# Nanobody mutations at a helix and strand of HypA

The starting design was a 123-residue nanobody (VHH) that sat against a helix and a neighbouring strand of its target, hydrogenase maturation factor HypA from an Omnitrophica bacterium. All structures and binding changes here were computed, and none was checked by experiment.

Target sequence: MHEIGLVDDIISKIRSELISLNGSGVKAVNICIGELEHVTPEHFEFHFRERAKGTKAEKSELKFKKVKARFRCKNCNHEFSISEGSIGCPDCGSKTSDIISGSGVYVESIEIY

Starting nanobody: EVQLVESGGGLVKPGGSLRLSCAASGRVSFRNFAAWFRQAPGKEREFVSAIRWDGSTKYADSVKGRFTISRDNAKNSLYLQMNSLRAEDTAVYYCAASKKIYFGFGYGGDFYWGQGTLVTVSS

The two are predicted to dock like this:
């Protein structure tokens, strides 16, 4: 499952940061989900709870934020959304663009006790 | 009450230097996450630099190599050393702090903000 791999990566990053913090536990985990990702908060949280057992993040509150997808045209540098660019750059019609945001699932921050 | 206070702004010639300071009081500290932002007239506030709890730093590309962020946890103070200043560095500079442990460098998080200090780079 794609969600399990993402969950394991996030838990690993949390544990790595906590080693240096000498923290007693994680109160909250603030997670960003990119609009381009096919991951729901509910499915992510289900797998997170299973795989966080026995870690300092086991009882943490998960907070989710959706990050809108934004693109930049490689031809004219115009920035646009998914809806604005359904058939190419809305300014010049080019079909080549860079993804500026909206990709990935990652931890933005944590709150500790 | 005001919890973050910037100082050190002023008028400076191109190529000159300034050191900005930010003092925190009350329950606010720079220990977990601290940053500098700036806002030029008619523009959105933009990221300048940040320092994380572990001492790691990030700089906007436009200031990298010229600006240095630092902090003194004992004095509860944040600094920005600005060298080789250019006209495009003219802005109001704001310090920011957060209690969150950011894994990257947050740009629009839930921060405590200072009131700003004006930096003008002009002949």
């Amino acid at each position: 499952m794609h969600e399990i791999g993402l969950v394991d990566d996030i838990i690993s990053k949390i544990r790595s940061e906590l080693i240096s913090l000498n923290g007693s536990g994680v109160k909250a985990v603030n997670i960003c989900i990119g609009e381009l990702e096919h991951v729901t908060p509910e499915h992510f949280e289900f797998h997170f709870r299973e795989r966080a057992k026995g870690t300092k993040a086991e009882k943490s509150e998960l907070k989710f934020k959706k990050v809108k997808a934004r693109f930049r045209c490689k031809n004219c540098n115009h920035e646009f959304s998914i809806s604005e660019g359904s058939i190419g750059c809305p300014d010049c019609g080019s079909k080549t663009s860079d993804i500026i945001s909206g990709s990935g699932v990652y931890v933005e921050s944590i709150e500790i006790y | 009450e005001v919890q973050l206070v910037e100082s050190g702004g002023g008028l400076v010639k191109p190529g000159g230097s300034l050191r900005l300071s930010c003092a925190a009081s009350g329950r606010v500290s720079f220990r977990n996450f601290a940053a500098w932002f700036r806002q030029a007239p008619g523009k959105e506030r933009e990221f300048v630099s940040a320092i994380r709890w572990d001492g790691s730093t990030k700089y906007a590309d436009s200031v990298k190599g010229r600006f240095t962020i630092s902090r003194d946890n004992a004095k509860n103070s944040l600094y920005l050393q600005m060298n080789s200043l250019r006209a495009e560095d003219t802005a109001v500079y704001y310090c920011a702090a957060s209690k969150k442990i950011y894994f990257g460098f947050g740009y629009g998080g839930d921060f405590y903000w200072g009131q700003g200090t004006l930096v003008t780079v002009s002949s």

Numbering runs sequentially along each chain, without an antibody scheme. The binder's CDR3 lay along the strand, with Ile101 and Phe103 making backbone hydrogen bonds to target Ile110 and Glu108, respectively. Ile101 also touched target Leu21 and Ile110, while Phe103 sat between the helix (Lys13, Ile14, Glu17) and the strand (Val107, Ser109, Ile110). Binder Lys100 rested on target Ser109 and Glu111, and binder Tyr102 on Glu108 and Ser109.

From CDR2, Arg52 formed a salt bridge with target Glu17. Binder Trp53 hydrogen-bonded to that glutamate and lay across it, Ser20 and Leu21. Each round mutated the best design so far, called the parent.

## CDR3 along the strand, CDR2 on the helix

In round 1, predicted binding strength for Y107F+G108T was higher than for the starting design, and this variant became the parent. Neither original residue had held a steady contact. The new Thr108 hydrogen-bonded to target Lys65 and Glu108, while Phe107 only grazed Glu108, and binder Phe103 lost its contact with Ser109. A hydroxyl can both donate and accept hydrogen bonds, which plausibly suited this charged pair, though the mutations were not tested separately.

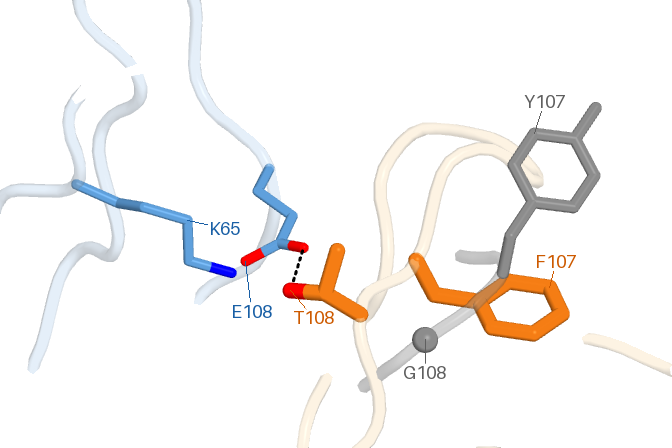
G108T and Y107F beside target Lys65 and Glu108, with old side chains gray, new ones orange and target residues blue. Each close-up shows one of several predicted models, with close polar atoms joined by dashes; the text counts only contacts that most of the models share.

After W53F+K100G in round 2, computed affinity was far lower, and the parent stayed. The variant could not be placed reliably on the target. Binder Trp53 had covered target Ser20 and Leu21, and Lys100 had lain against Ser109 and Glu111. Shrinking one side chain and removing the other may have weakened the hold on helix and strand at once.

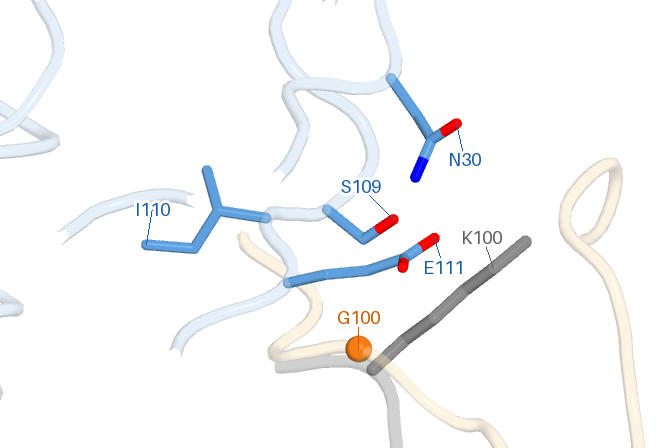
K100G with target Asn30, Ser109, Ile110 and Glu111.

The F103I+F107H variant of round 3 was predicted to engage the target far less strongly than the parent did, and was dropped. No dependable pose emerged. Since binder Phe103 had bridged helix and strand while Phe107 only brushed target Glu108, a poor fit of the beta-branched isoleucine is a reasonable suspicion, but the histidine cannot be cleared.

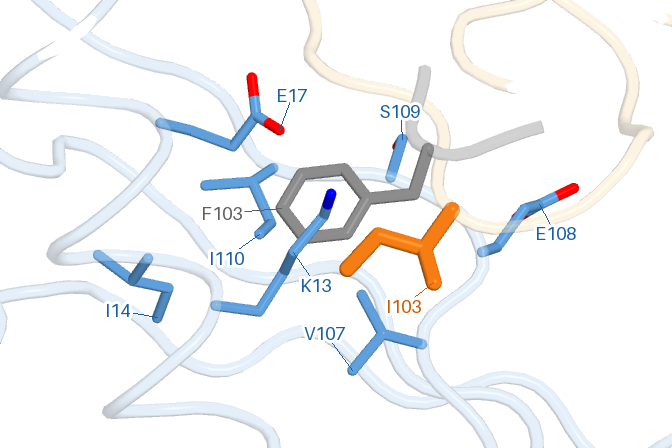
F103I among target Lys13, Ile14, Glu17, Val107 and Ile110.

In round 4, Y102R+F103D seemed to diminish modelled affinity greatly and was discarded. The binding geometry was left uncertain. Arginine replaced a ring that had rested on target Glu108 and Ser109. Aspartate, in the parent's pose, would have put a negative charge among hydrophobic target residues and near Glu17, probably at considerable cost.

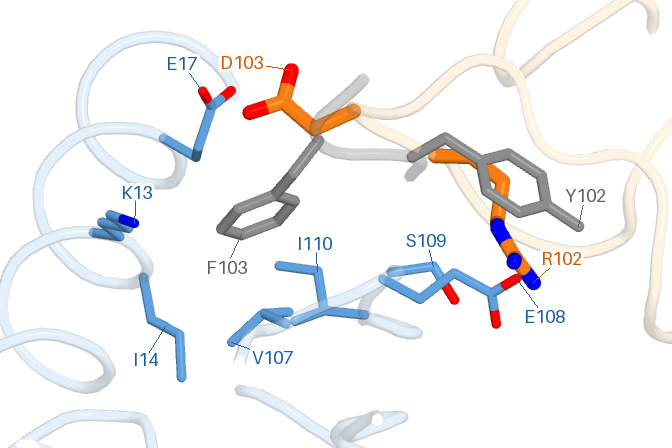
F103D and Y102R laid onto the parent's pose, with target Lys13, Ile14, Glu17 and Val107 through Ile110.

## The flanks and centre of CDR3

Round 5's G106R form performed better than the parent in the prediction and was carried forward. Glycine had hardly reached target Glu108, whereas arginine lay against target Tyr106. Binder Thr108 also gained packing against Lys65. The benefit could have come from these contacts or from replacing a flexible glycine in the loop.

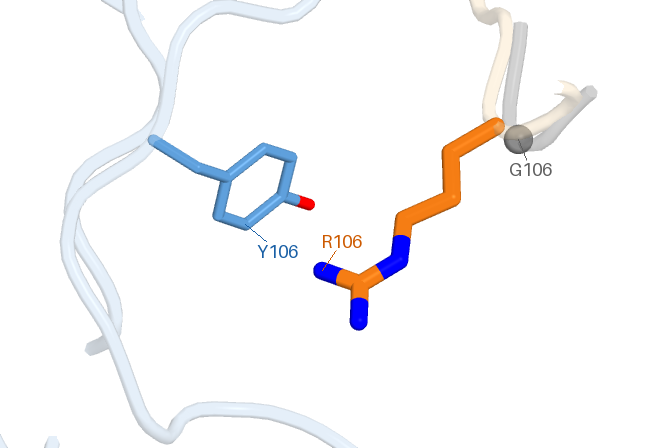
Binder mutation G106R beside target Tyr106.

Predicted binding for K100T, in round 6, was weaker than for the parent, so lysine stayed. Its long side chain had rested on target Ser109 and Glu111, and threonine only skimmed the strand. Binder Phe103 gained packing on Glu108, but Arg52 lost its salt bridge, Trp53 left target Ser20 and Leu21, and binder Arg106 came near the like-charged target Lys65. The shorter residue may have altered how the whole nanobody sat.

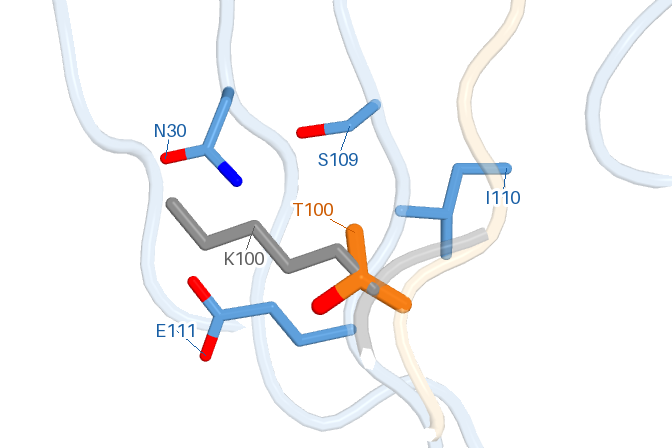
K100T with target Asn30, Ser109, Ile110 and Glu111.

After F103L in round 7, computed affinity was about the same, and the parent kept phenylalanine. Leucine preserved the backbone pairing with target Glu108 and the packing against Lys13, Glu17, Val107 and Ile110. It lost Ile14 but added a backbone hydrogen bond to Lys13. Apparently this site could accept a suitably shaped hydrophobic side chain without an aromatic ring.

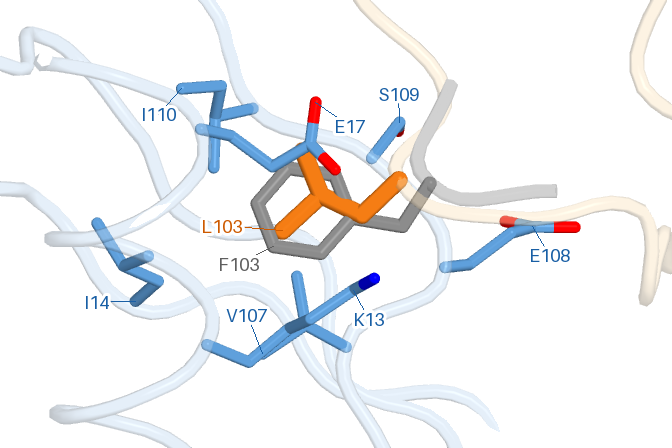
F103L among target Lys13, Ile14, Glu17 and Val107 through Ile110.

Round 8's K100N+I101M+T108N variant was predicted to engage HypA far less strongly and was set aside. Binder Asn100 hydrogen-bonded to target Ser109 but lacked lysine's contact with Glu111. Met101 kept the isoleucine's contacts and added target Ile112, Asn108 still bonded to Lys65 and Glu108, and binder Trp53 lost Ser20. With so much preserved, the contacts do not explain the size of the drop.

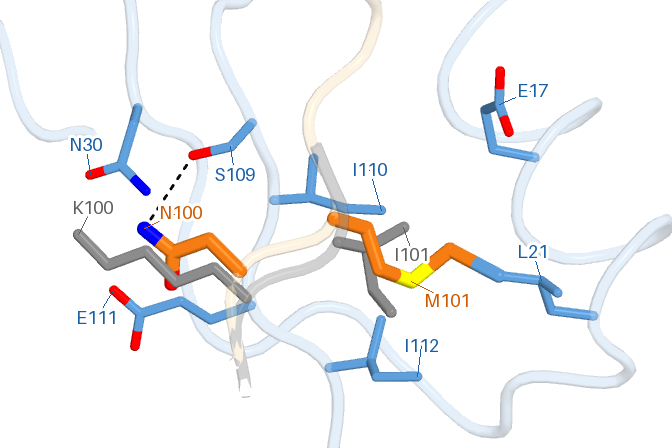
I101M and K100N with target Leu21 and Ser109 through Ile112.

In round 9, F103Y+R106Y+F107Y seemed to cut modelled affinity sharply, leaving the parent in place. There was no trustworthy pose to inspect. Tyrosine at binder position 103 may have been too long or polar for the space around target Ile14 and Val107. However, the variant also replaced the arginine touching target Tyr106 and restored a hydroxyl at 107, so the cause remained open.

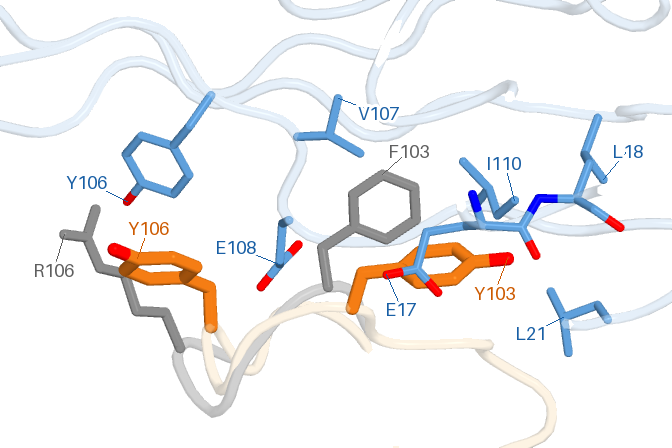
F103Y and R106Y laid onto the parent's pose, with target Glu17, Leu18, Leu21, Tyr106 and Ile110.

## CDR1 and the CDR3 side chains

The N32Y form in round 10 was computed to perform worse than the parent and was not kept. Asn32, in the binder's CDR1, had made no steady contact, and tyrosine reached target Ile112. A ring against isoleucine is chemically reasonable, so the new contact does not account for the loss.

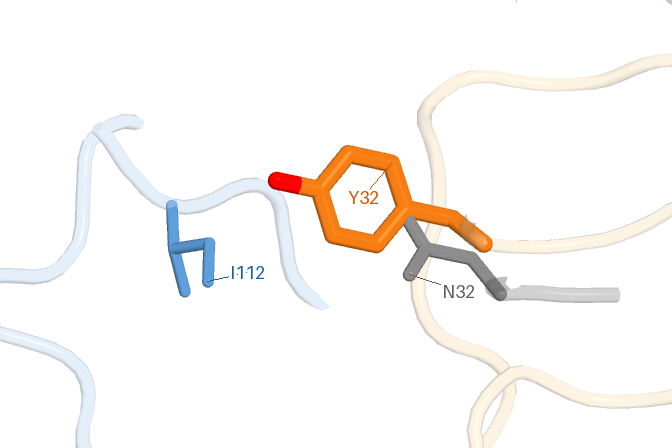
N32Y beside target Ile112.

In round 11, predicted binding strength for R106N was roughly level with the parent, which retained arginine. Asparagine gave up the packing on target Tyr106 and only brushed Glu108. This suggests that neither that packing nor the positive charge was essential, and that the earlier gain at this position owed something to simply replacing glycine.

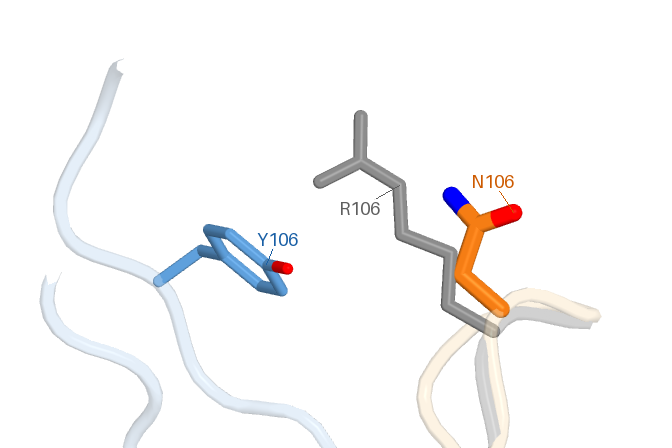
Binder mutation R106N beside target Tyr106.

After N32Y+I101V+F103L in round 12, modelled affinity was higher, and the variant became the parent. Binder Tyr32 now touched target Leu21 as well as Ile112. Val101 kept the backbone pairing and packing of isoleucine and added Ile112. Leu103 held all of phenylalanine's contacts and added target Ser109.

Alone, N32Y had been unfavorable and F103L neutral. Perhaps the smaller valine let tyrosine settle onto the hydrophobic patch at target Leu21 and Ile112. I101V was never tried alone, so the gain belongs to the combination.

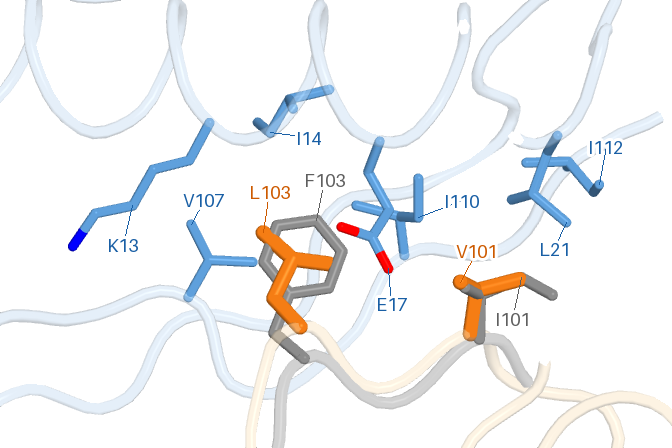
F103L and I101V with target Lys13, Ile14, Glu17, Leu21, Val107, Ile110 and Ile112.

## The helix face and the paired backbone

Round 13's R52V variant was predicted to engage the target less strongly than the parent did, so arginine stayed. The salt bridge to target Glu17 vanished, and valine found no steady partner. Binder Tyr32 also lost Ile112, and Trp53 lost Leu21. The long, charged arginine probably helped seat its neighbours as well as attracting the glutamate.

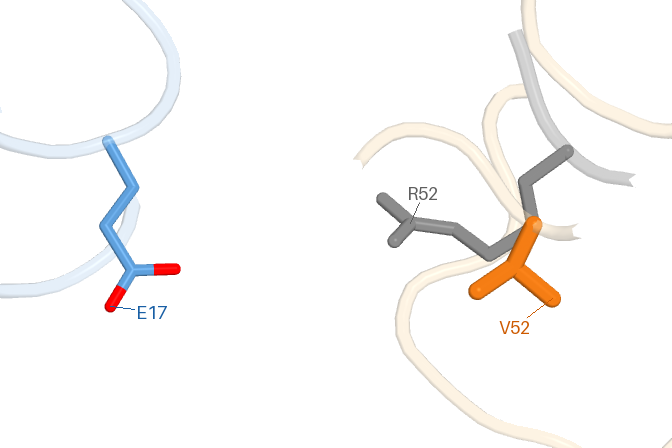
R52V beside target Glu17.

In round 14, V101P+Y102L+F107W appeared to reduce computed affinity severely and was rejected. The variant had no well-defined placement. Proline lacks a backbone amide hydrogen, so it could have disrupted the pairing between binder position 101 and target Ile110. The other mutations changed rings that had both rested on target Glu108, and may have contributed.

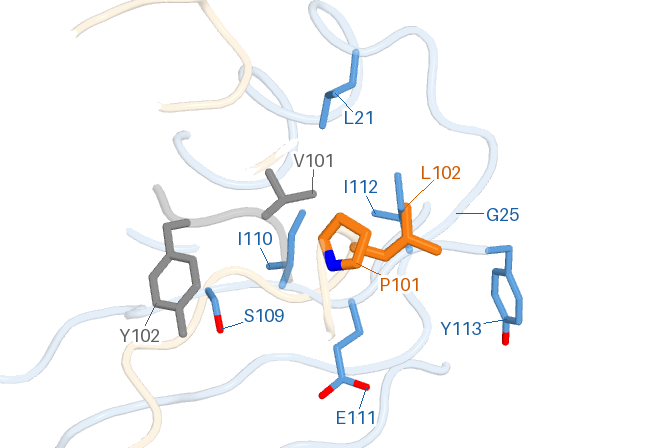
V101P and Y102L laid onto the parent's pose, with target Leu21 and Ser109 through Tyr113.

The R52S+W53Y+T108E form of round 15 performed far worse in the prediction and was dropped. Its pose was too uncertain to read. Serine could not reproduce the salt bridge to target Glu17, and tyrosine replaced an indole that had bonded to the same residue. A glutamate at binder position 108 might also have been repelled by target Glu108, despite Lys65 nearby.

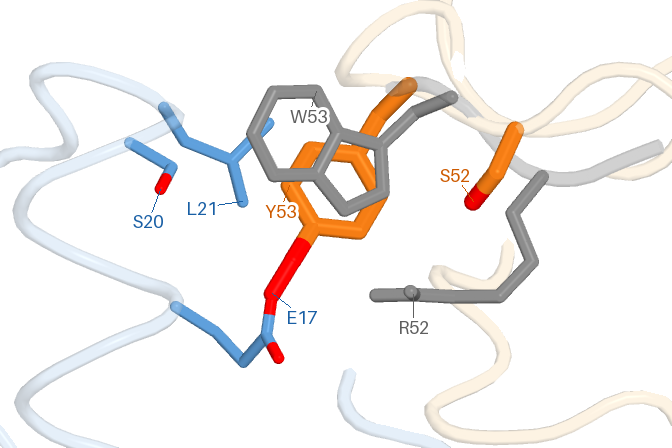
W53Y and R52S with target Glu17, Ser20 and Leu21.

## Around target Glu108 and Lys65

Predicted binding for Y102A+T108I, in round 16, was far weaker than for the parent, which was retained. Alanine scarcely reached target Glu108 and Ser109, where the tyrosine ring had lain. Isoleucine, lacking threonine's hydroxyl, lost the hydrogen bonds to target Lys65 and Glu108 and made no steady contact. Either loss could have loosened CDR3 from the strand.

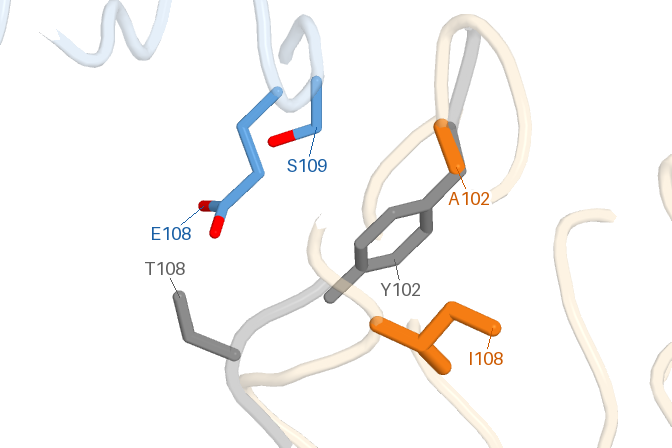
T108I and Y102A with target Glu108 and Ser109, the parent laid onto the variant's pose.

After Y32H+L103Q+R106K in round 17, computed affinity was much lower, and the parent stood. No reliable complex was obtained. Histidine and glutamine put more polar groups where the binder had met hydrophobic residues such as target Leu21 and Ile14, which probably fitted poorly. Lysine kept the charge of binder Arg106 but may not have reproduced its contacts, which by then included a hydrogen bond to the backbone of target Ser103.

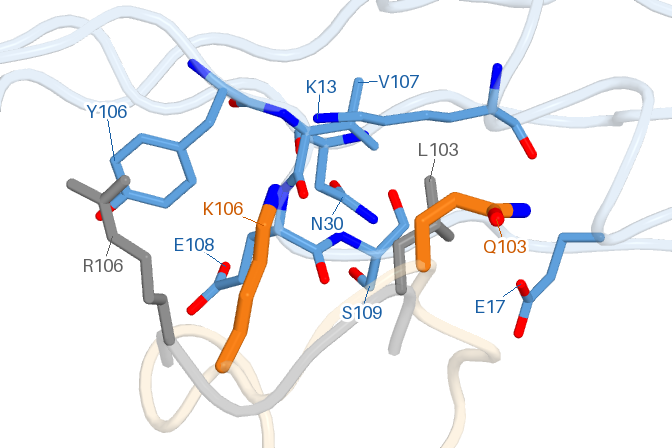
L103Q and R106K laid onto the parent's pose, with target Lys13, Glu17 and Tyr106 through Ser109.

Round 18's R52V+K100T+T108K variant was predicted to engage HypA far less strongly and was not kept. Its position on the target was unresolved. R52V and K100T had each been unfavorable alone, and lysine at binder position 108 would have replaced a small hydrogen-bonding group with a positive charge near target Lys65. The penalties may have accumulated.

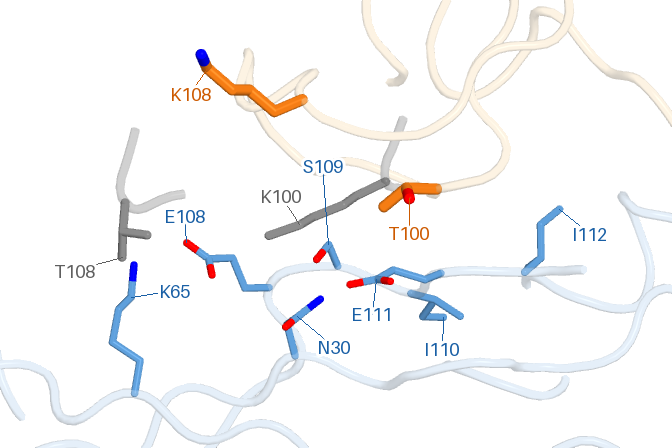
K100T and T108K with target Lys65, Glu108, Ser109 and Glu111.

## The whole interface

The best design came from round 12 and carried N32Y+I101V+F103L+G106R+Y107F+G108T. It was predicted to bind far better than the starting nanobody, with moderate confidence in the modelled interface.

Final nanobody: EVQLVESGGGLVKPGGSLRLSCAASGRVSFRYFAAWFRQAPGKEREFVSAIRWDGSTKYADSVKGRFTISRDNAKNSLYLQMNSLRAEDTAVYYCAASKKVYLGFRFTGDFYWGQGTLVTVSS

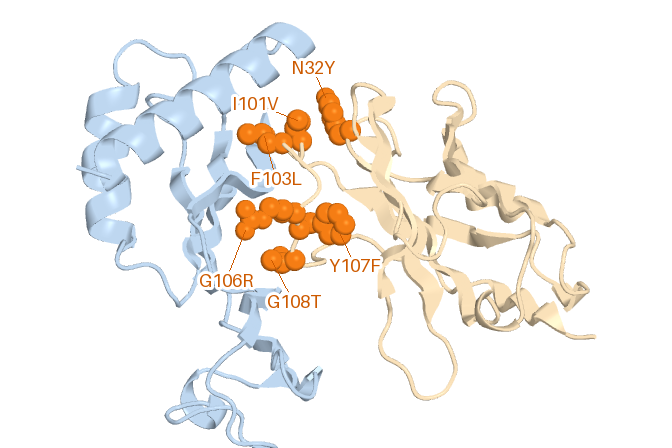
The final complex, with the target pale blue, the binder pale orange and side chains that differ from the start as orange spheres.

The predictions favor a CDR3 that pairs its backbone with target Ile110 and Glu108 through binder positions 101 and 103, and sets hydrophobic side chains between strand and helix. Leucine or phenylalanine served at 103, and isoleucine or valine at 101. Binder Tyr32 was favored only in the company of Val101 and Leu103.

Around that core, they favor binder Arg52 opposite target Glu17, Trp53 across the helix, and the long Lys100 and aromatic Tyr102 along the strand. A small hydrogen-bonding threonine at binder position 108 suited target Lys65 and Glu108, while position 106 accepted arginine or asparagine.

They argue against trading Arg52 or Lys100 for short, branched residues. Proline at 101, polar or beta-branched residues at 103, loss of the ring at 102, and charged or purely hydrophobic residues at 108 also look worth avoiding, although each was seen only alongside other mutations.